The target is the bacterial transcription termination/antitermination protein NusG: MARQWYILHTYSGFEEQVKTAMLERIKQLGQEESFGEILVPTEQVVEMVKGAKKTSARKFFPGYILLNVDLNDETWHTVRGTPKVTGFVGNDLHPEPLPDEDAMKIIGRIRDGAMKPKPKVSYEVGDVVRVVDGPFANFQGVVDNVNPDKGRVRVMVSIFGRETPVELEFIQVVSA

The starting design is a 70-residue minibinder: DEEEDEQERFVERYRDFFEERFPNAFYIFLALQKMLRRARNDPRKRRRLRRELRELFRPMLRYFREYYLQ

Computed backbone of the complex, before any changes:
Amino acid sequence: MARQWYILHTYSGFEEQVKTAMLERIKQLGQEESFGEILVPTEQVVEMVKGAKKTSARKFFPGYILLNVDLNDETWHTVRGTPKVTGFVGNDLHPEPLPDEDAMKIIGRIRDGAMKPKPKVSYEVGDVVRVVDGPFANFQGVVDNVNPDKGRVRVMVSIFGRETPVELEFIQVVSA
Amino acid sequence: DEEEDEQERFVERYRDFFEERFPNAFYIFLALQKMLRRARNDPRKRRRLRRELRELFRPMLRYFREYYLQ
């Protein structure tokens, strides 16, 4: 059995419905042995709610599903016949699978959902800091504000040619 | 083409953010780029993959801005 991973497009917002419908079609057509996992990617989103961080799982990119399947004419039609599927990424008629290495990284991250430990460190306004974690890594900036209760610091960082106040956690910066 | 190069550089510069907080999009983006590099002799496939990369980058950039640039 030579199942490989593919990226499938759906109408945005219908990813879970497509997964459910496809699983039903697979069962009805007796094709369970040809299909592995069907994964709807989710992302952990950190939001600030009344001064506290809240992590929630949300979909932040439209219409992608990861599909493990032994692709042939029959399974292709099973997939494409599922309502709200718009096609395979790349070439819908001759889909190219993801390299297994890349597929395993995506799957591992979905299943991990891992949290990272974080130490507390104190900062003061006017401190020069270097970002060591997150999207601003290796940038330097000057602390503009400190919120010790929330463990956050506001740093003036240059982004896309503009200096911008950026909220960072203490664990994302070090003294420069 | 220059737009896609800039998008690739942006994603790589902020690799730690995307890998940590937006990992599914990040790894799909990397996989599509790998597929694009393998399609050097197929202009039709390259055009389709470039479109996919642009469509994926848009929400990645939006999430980055919403999370860090408010």
């Amino acid at each position: 059995m030579a199942r490989q991973w593919y990226i499938l497009h759906t109408y945005s917002g219908f990813e879970e419905q497509v997964k459910t419908a496809m699983l039903e079609r697979i069962k009805q057509l007796g094709q369970e042995e040809s299909f592995g996992e069907i994964l709807v990617p989710t992302e952990q989103v950190v939001e600030m709610v009344k001064g506290a961080k809240k992590t929630s799982a949300r979909k932040f990119f439209p219409g992608y599903i990861l599909l493990n399947v032994d692709l042939n004419d029959e399974t292709w039609h099973t997939v494409r016949g599922t309502p709200k599927v718009t096609g395979f990424v790349g070439n819908d008629l001759h889909p190219e699978p993801l390299p297994d290495e890349d597929a395993m990284k995506i799957i591992g991250r979905i299943r991990d959902g891992a949290m990272k430990p974080k130490p507390k460190v104190s900062y003061e306004v006017g401190d020069v800091v270097r970002v060591v974690d997150g999207p601003f890594a290796n940038f330097q900036g000057v602390v503009d504000n400190v919120n010790p209760d929330k463990g956050r610091v506001r740093v003036m960082v240059s982004i896309f040619g503009r200096e911008t106040p950026v909220e960072l956690e203490f664990i994302q910066v070090v003294s420069a | 083409d220059e737009e896609e190069d800039e998008q690739e550089r942006f994603v790589e510069r902020y690799r730690d953010f995307f890998e940590e907080r937006f990992p599914n999009a990040f790894y799909i983006f990397l996989a599509l780029q790998k597929m694009l590099r393998r399609a050097r002799n197929d202009p039709r496939k390259r055009r389709r993959l470039r479109r996919e990369l642009r469509e994926l980058f848009r929400p990645m950039l939006r999430y980055f801005r919403e999370y860090y640039l408010q």

In the starting model, the binder's second helix lies along target residues P41 to E43 and a target helix bearing D102, K105, I106, R109 and I110. Its third helix reaches the target's H9, F60, Y64, V89 and E96, and both ends of the binder touch a patch around target P135. Every structure and outcome here is a computed prediction, with no experiment behind it.

Each step makes one or two swaps in the parent, the best binder so far.

## Step 1: Positions 24 and 63

What do N24P and Y63V do? N24 sits among target P41, E43, F61 and I110 and hydrogen-bonds to T42 and E43, while Y63 rests on target V45.

Predicted binding is essentially unchanged, so the parent stays. Proline loses the hydrogen bonds and V63 only grazes target F60. The binder shifts and brings its I28 against target I106, which may compensate.

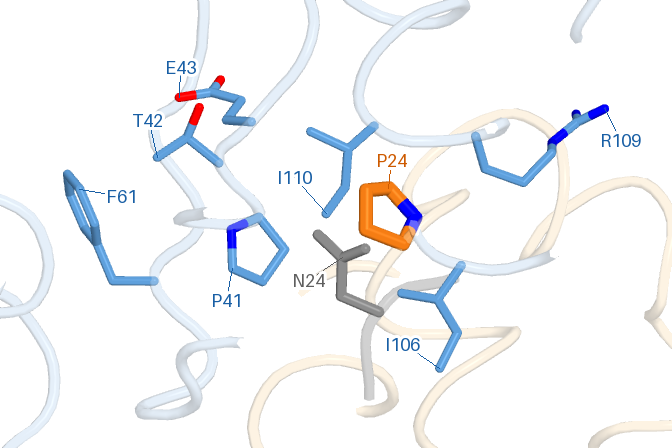
N24P near target P41, T42, E43 and I110, with the old side chain gray, the new one orange and target residues blue. Each close-up shows one of several predicted models, with close polar atoms joined by dashes; a bond that most other predictions lack is treated as absent in the text.

## Step 2: Positions 13 and 27

How do R13M and Y27R fare? R13 touches target F139, and Y27 lies across target K105, I106 and R109.

The pair is predicted to diminish binding and is dropped. The variant cannot be placed reliably. An arginine facing the target's K105 and R109 might be repelled, but R13M could also contribute.

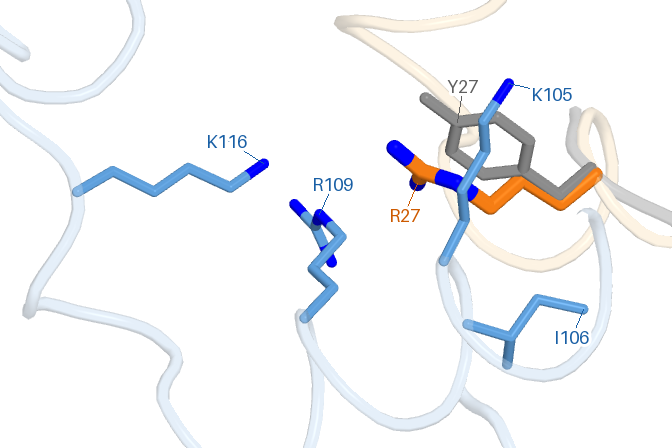
Y27R beside target K105, I106 and R109.

## Step 3: Position 52

What happens with E52H alone? E52, in the third helix, hydrogen-bonds to target H9 and Y64 and touches V89.

This swap is predicted to boost binding and enters the parent. Histidine nestles against all three residues and hydrogen-bonds to Y64. As the binder shifts, its E55 takes over the bond to H9. A polar ring probably suits this partly aromatic surface better than a carboxylate does.

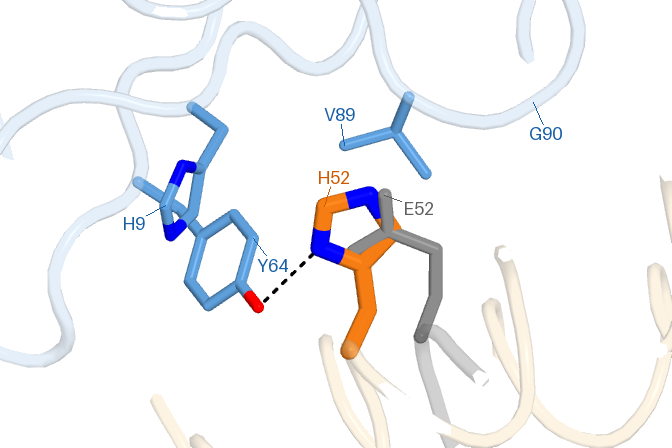
E52H among target H9, Y64 and V89.

## Step 4: Positions 31 and 67

What comes of A31Y with Y67R? A31 brushes target L98 and I106. Y67 leans on target M48 and K53, hydrogen-bonding to the latter.

Together they are predicted to diminish binding, and neither is kept. No dependable pose emerges. Tyrosine may be too bulky at 31, or arginine may be unwelcome next to the target's positive K53.

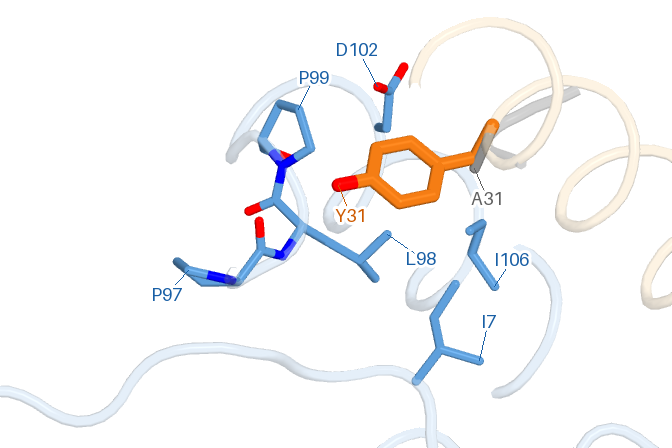
A31Y laid onto the parent's pose, near target L98, D102 and I106.

## Step 5: Position 45

What is the effect of K45L? K45 touches target G90 and forms a salt bridge with target E96.

The swap is predicted to diminish binding, so lysine stays. Leucine still reaches G90 but cannot pair with E96. The binder moves and its R38 picks up E96, while its I28 leaves target P41. The original charge pair seems to help hold the binder in position.

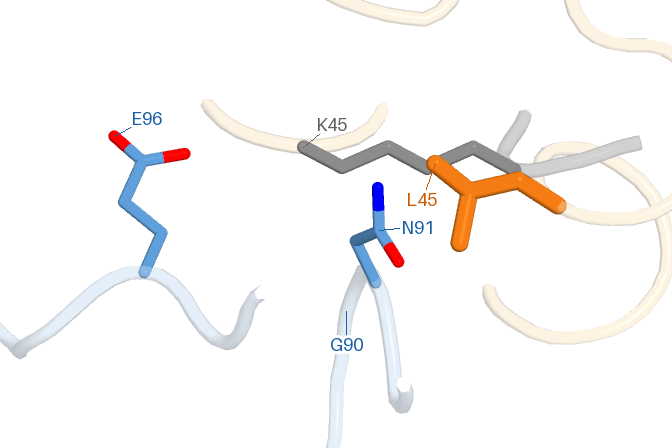
K45L beside target G90, N91 and E96.

## Step 6: Positions 22 and 34

Where do F22Y and K34Y lead? F22, in the loop before the second helix, contacts target E43, V45 and F60. K34 makes a salt bridge with target D102.

They are predicted to diminish binding and are set aside. The pose is too uncertain to read. An added hydroxyl may crowd position 22, or a ring may fit poorly at 34.

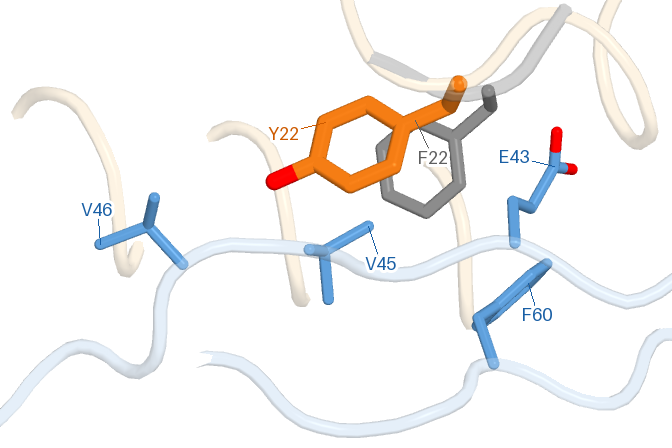
F22Y laid onto the parent's pose, by target E43, V45 and F60.

## Step 7: Positions 20 and 27

How does the binder respond to E20R and Y27A? E20 has no lasting target contact in this parent, and Y27 lies on target I106 and R109.

The combination is predicted to boost binding, and both swaps carry forward. R20 reaches target V174, binder R21 hydrogen-bonds to the backbone of target I171, and A27 only skims the target helix. The gain could come from the new contacts, from less bulk at 27, or from removing a negative charge.

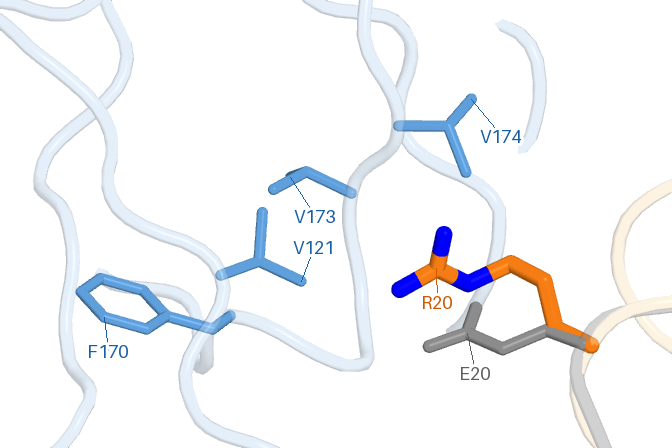
E20R near target F170, V173 and V174, with the old binder laid onto the new pose.

## Step 8: Positions 13 and 31

What about R13K and A31G? R13 now makes only glancing contact with target N138, as A31 does with target I106.

Predicted binding holds about level, and the parent is retained. K13 has no steady partner and G31 still grazes I106, so neither old side chain seems to contribute much. The contacts of binder R20 and R21 also vanish, hinting that they are dispensable.

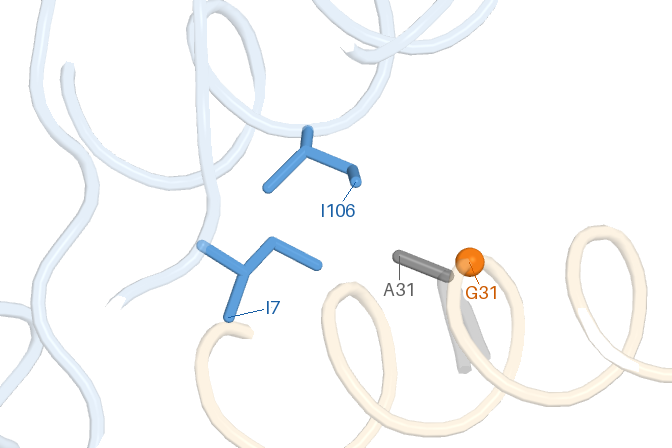
A31G near target I7 and I106.

## Step 9: Positions 24 and 34

What follows from N24R and K34M? N24 touches target P41, E43 and I110 and hydrogen-bonds to T42 and E43. K34 pairs with target D102.

The prediction hardly moves, and the swaps are not adopted. R24 adds a salt bridge to E43 and extends to target G113 and A114, while M34 touches D102 without a charge to offer. A gain at one position may cancel a loss at the other.

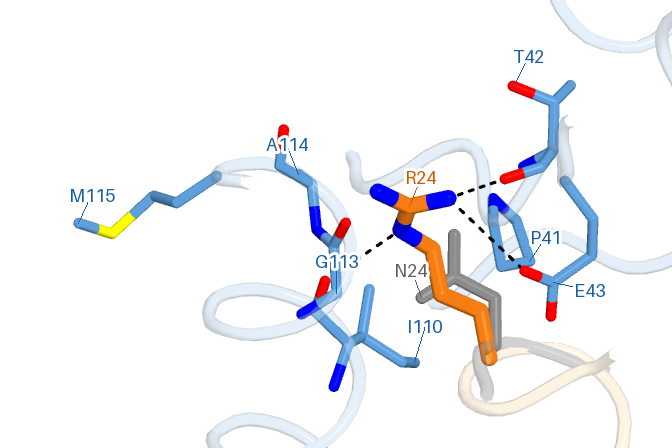
R24 from the N24R swap, among target T42, E43, I110 and G113.

## Step 10: Positions 24 and 56

How do N24D and L56M turn out? N24 bonds to target T42 and E43, and L56, in the third helix, rests on target P62 and Y64.

This pair is predicted to diminish binding sharply and is discarded. D24 loses the T42 bond and puts a negative charge close to E43. M56 trades P62 for target F61 as the binder shifts. Repulsion is a plausible cause, though the methionine may share the blame.

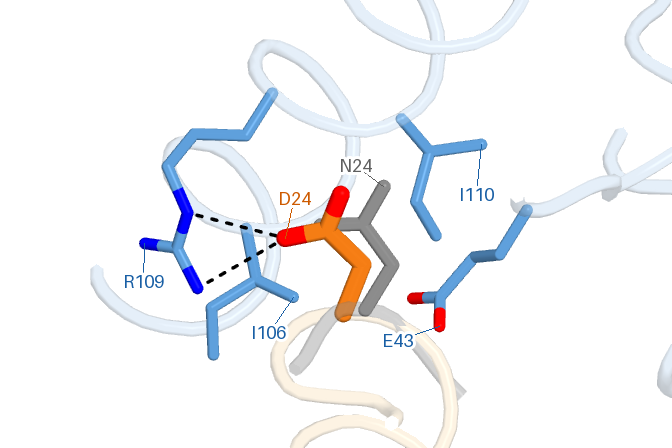
N24D near target E43, R109 and I110, with the old binder laid onto the new pose.

## Step 11: Positions 13 and 30

What do R13E and L30Y bring? R13 just reaches target N138, and L30 has no regular partner on the target.

They are predicted to diminish binding, so the parent stands. E13 makes no steady contact, Y30 brushes target R109, and binder N24 loses its packing against target E43. These small changes do not clearly explain the result.

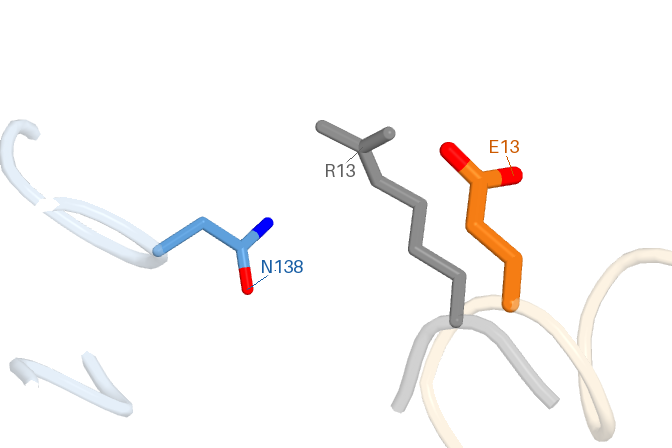
R13E near target N138.

## Step 12: Positions 22 and 34

What results from F22I and K34R? F22 lies against target V45 and F60, and K34 is salt-bridged to target D102.

The two are predicted to boost binding and join the parent. I22 keeps both contacts and adds target E43, while R34 preserves the salt bridge. Farther away, binder E66 pairs with target R58 and binder Q70 bonds to the target backbone at M48 and K50. Keeping each position's chemistry while changing its shape may seat the binder better, but neither swap can be credited alone.

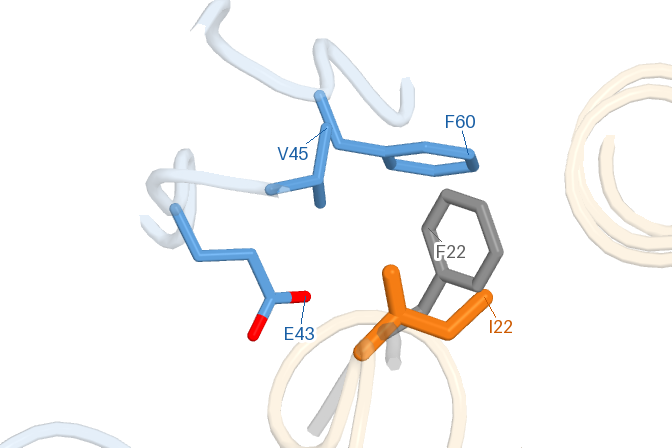
F22I against target E43, V45 and F60.

## Step 13: Positions 24 and 26

How do N24S and F26Y play out? N24 now hydrogen-bonds to target P41 and E43 and touches I110. F26 has only slight contact with target R109.

The change is predicted to boost binding, and both swaps are kept. S24 hydrogen-bonds to the backbone of target T42 and engages E43 through both side chain and backbone. Y26 has no steady target contact. The small hydroxyl's fit is the more visible explanation, although serine is never tried alone.

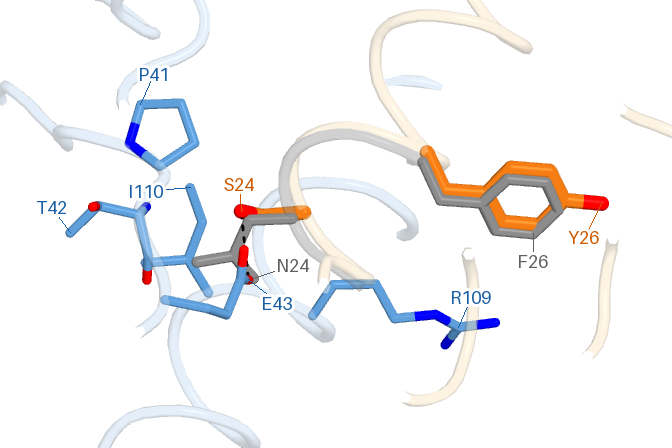
N24S and F26Y near target P41, T42, E43, R109 and I110.

## Step 14: Positions 19 and 25

What happens with E19N and A25M? E19, in the first helix, forms a salt bridge with target R109, and A25 sits against target F60.

They are predicted to diminish binding greatly, and the parent remains. N19 makes only a hydrogen bond to R109. M25 spreads over target F60 and F61, while binder S24 loses target P41 and T42. The longer side chain may push its neighbor out of place, and the lost charge pair may add to the cost.

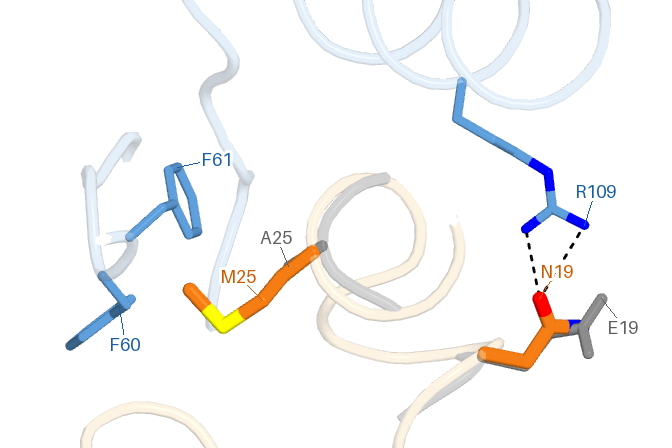
A25M and E19N by target F60, F61 and R109, with the old binder laid onto the new pose.

## Step 15: Positions 19 and 59

And E19N paired with P59A? E19 is salt-bridged to target R109, while P59, in the third helix, touches target F60.

This pairing is predicted to diminish binding and is left behind. A59 still meets F60, but N19 again replaces the salt bridge with a hydrogen bond, and binder S24 loses target T42. Two losses involving E19N suggest that the charge matters, without isolating it.

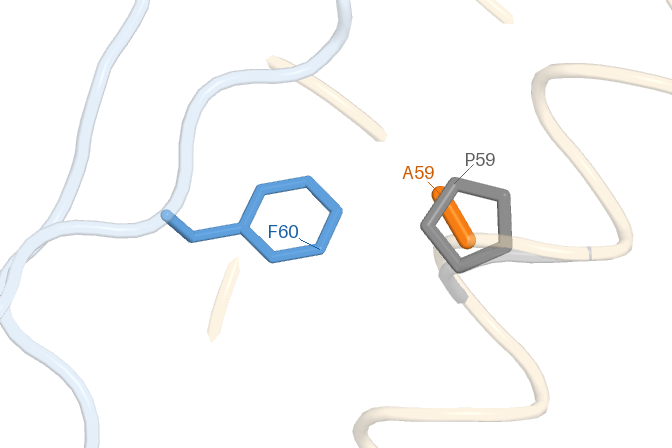
P59A beside target F60, with the old binder laid onto the new pose.

## Step 16: Positions 25 and 40

What does A25M do alongside R40G? A25 touches target F60, and R40 lies in a loop with no stable target contact.

The swaps are predicted to diminish binding by a wide margin, so neither carries forward. M25 reaches target F60 and P62, the binder shifts, and its Y67 no longer rests on target K53. Glycine could loosen the loop, but a second large loss with A25M points toward limited room at 25.

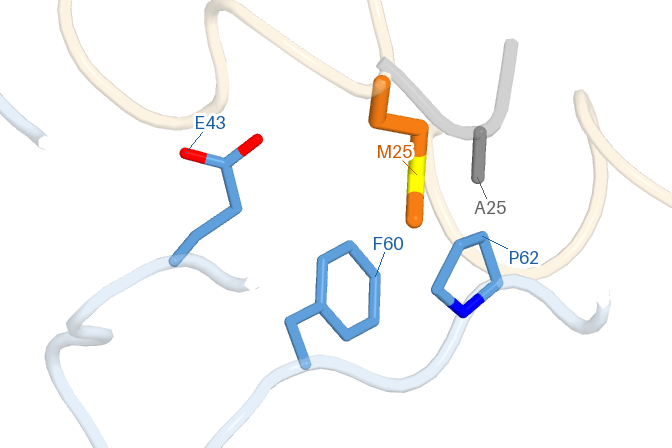
A25M near target E43, F60 and P62.

## Step 17: Positions 22 and 24

What comes of I22V and S24R? I22 contacts target F60. S24 touches target P41 and I110 and hydrogen-bonds to T42 and E43.

The pair is predicted to diminish binding steeply and is dropped. V22 still meets F60, but R24 retains only E43, and as the binder shifts its R38 loses a salt bridge to target D102. Arginine was tolerated in step 9, so size alone is an unlikely explanation. The changed surroundings, including V22, may matter.

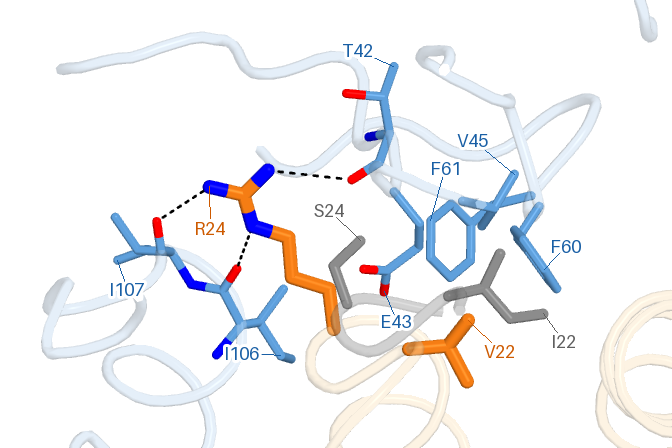
S24R and I22V near target T42, E43, V45 and F60.

## The resulting design

The best design comes from step 13 and carries E20R, F22I, N24S, F26Y, Y27A, K34R and E52H. It is predicted to bind far better than the start, with a confidently modelled interface.

Its sequence is: DEEEDEQERFVERYRDFFERRIPSAYAIFLALQRMLRRARNDPRKRRRLRRHLRELFRPMLRYFREYYLQ

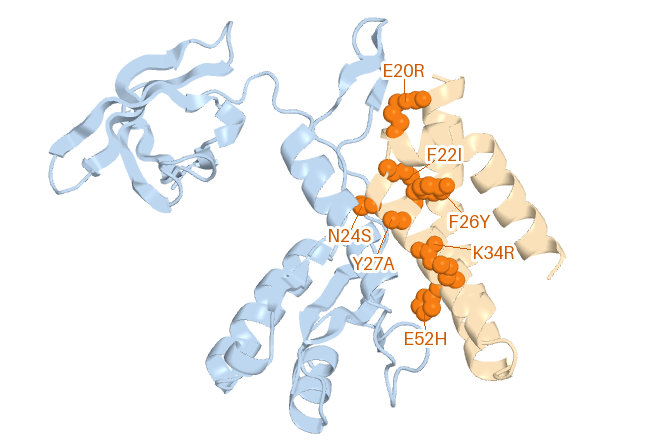
The whole final complex, with the target pale blue, the binder pale orange and side chains that differ from the start as orange spheres.

## What this target wants

The predictions favor a nonpolar center. Binder I22, A25 and P59 meet target F60, while I28 and L56 cover target Y64 and its surroundings. Beside them, histidine at 52 fits against target H9, Y64 and V89, the only gain traced to a single swap. At 24, a small hydrogen-bonding side chain suits target T42 and E43, although other residues are tolerated in some settings. Alanine serves well at 25, 27 and 31.

Around the edge, the models favor complementary charges. The clearest is binder K45 with target E96. Binder R34 and R38 also pair with target D102, E19 with target R109, and E66 with target R58.

The predictions argue against removing the charge at 45 and, less directly, at 19. They also disfavor methionine at 25, aspartate at 24, arginine at 27 and tyrosine at 22, 31 or 34, though each of these was tried only alongside another swap.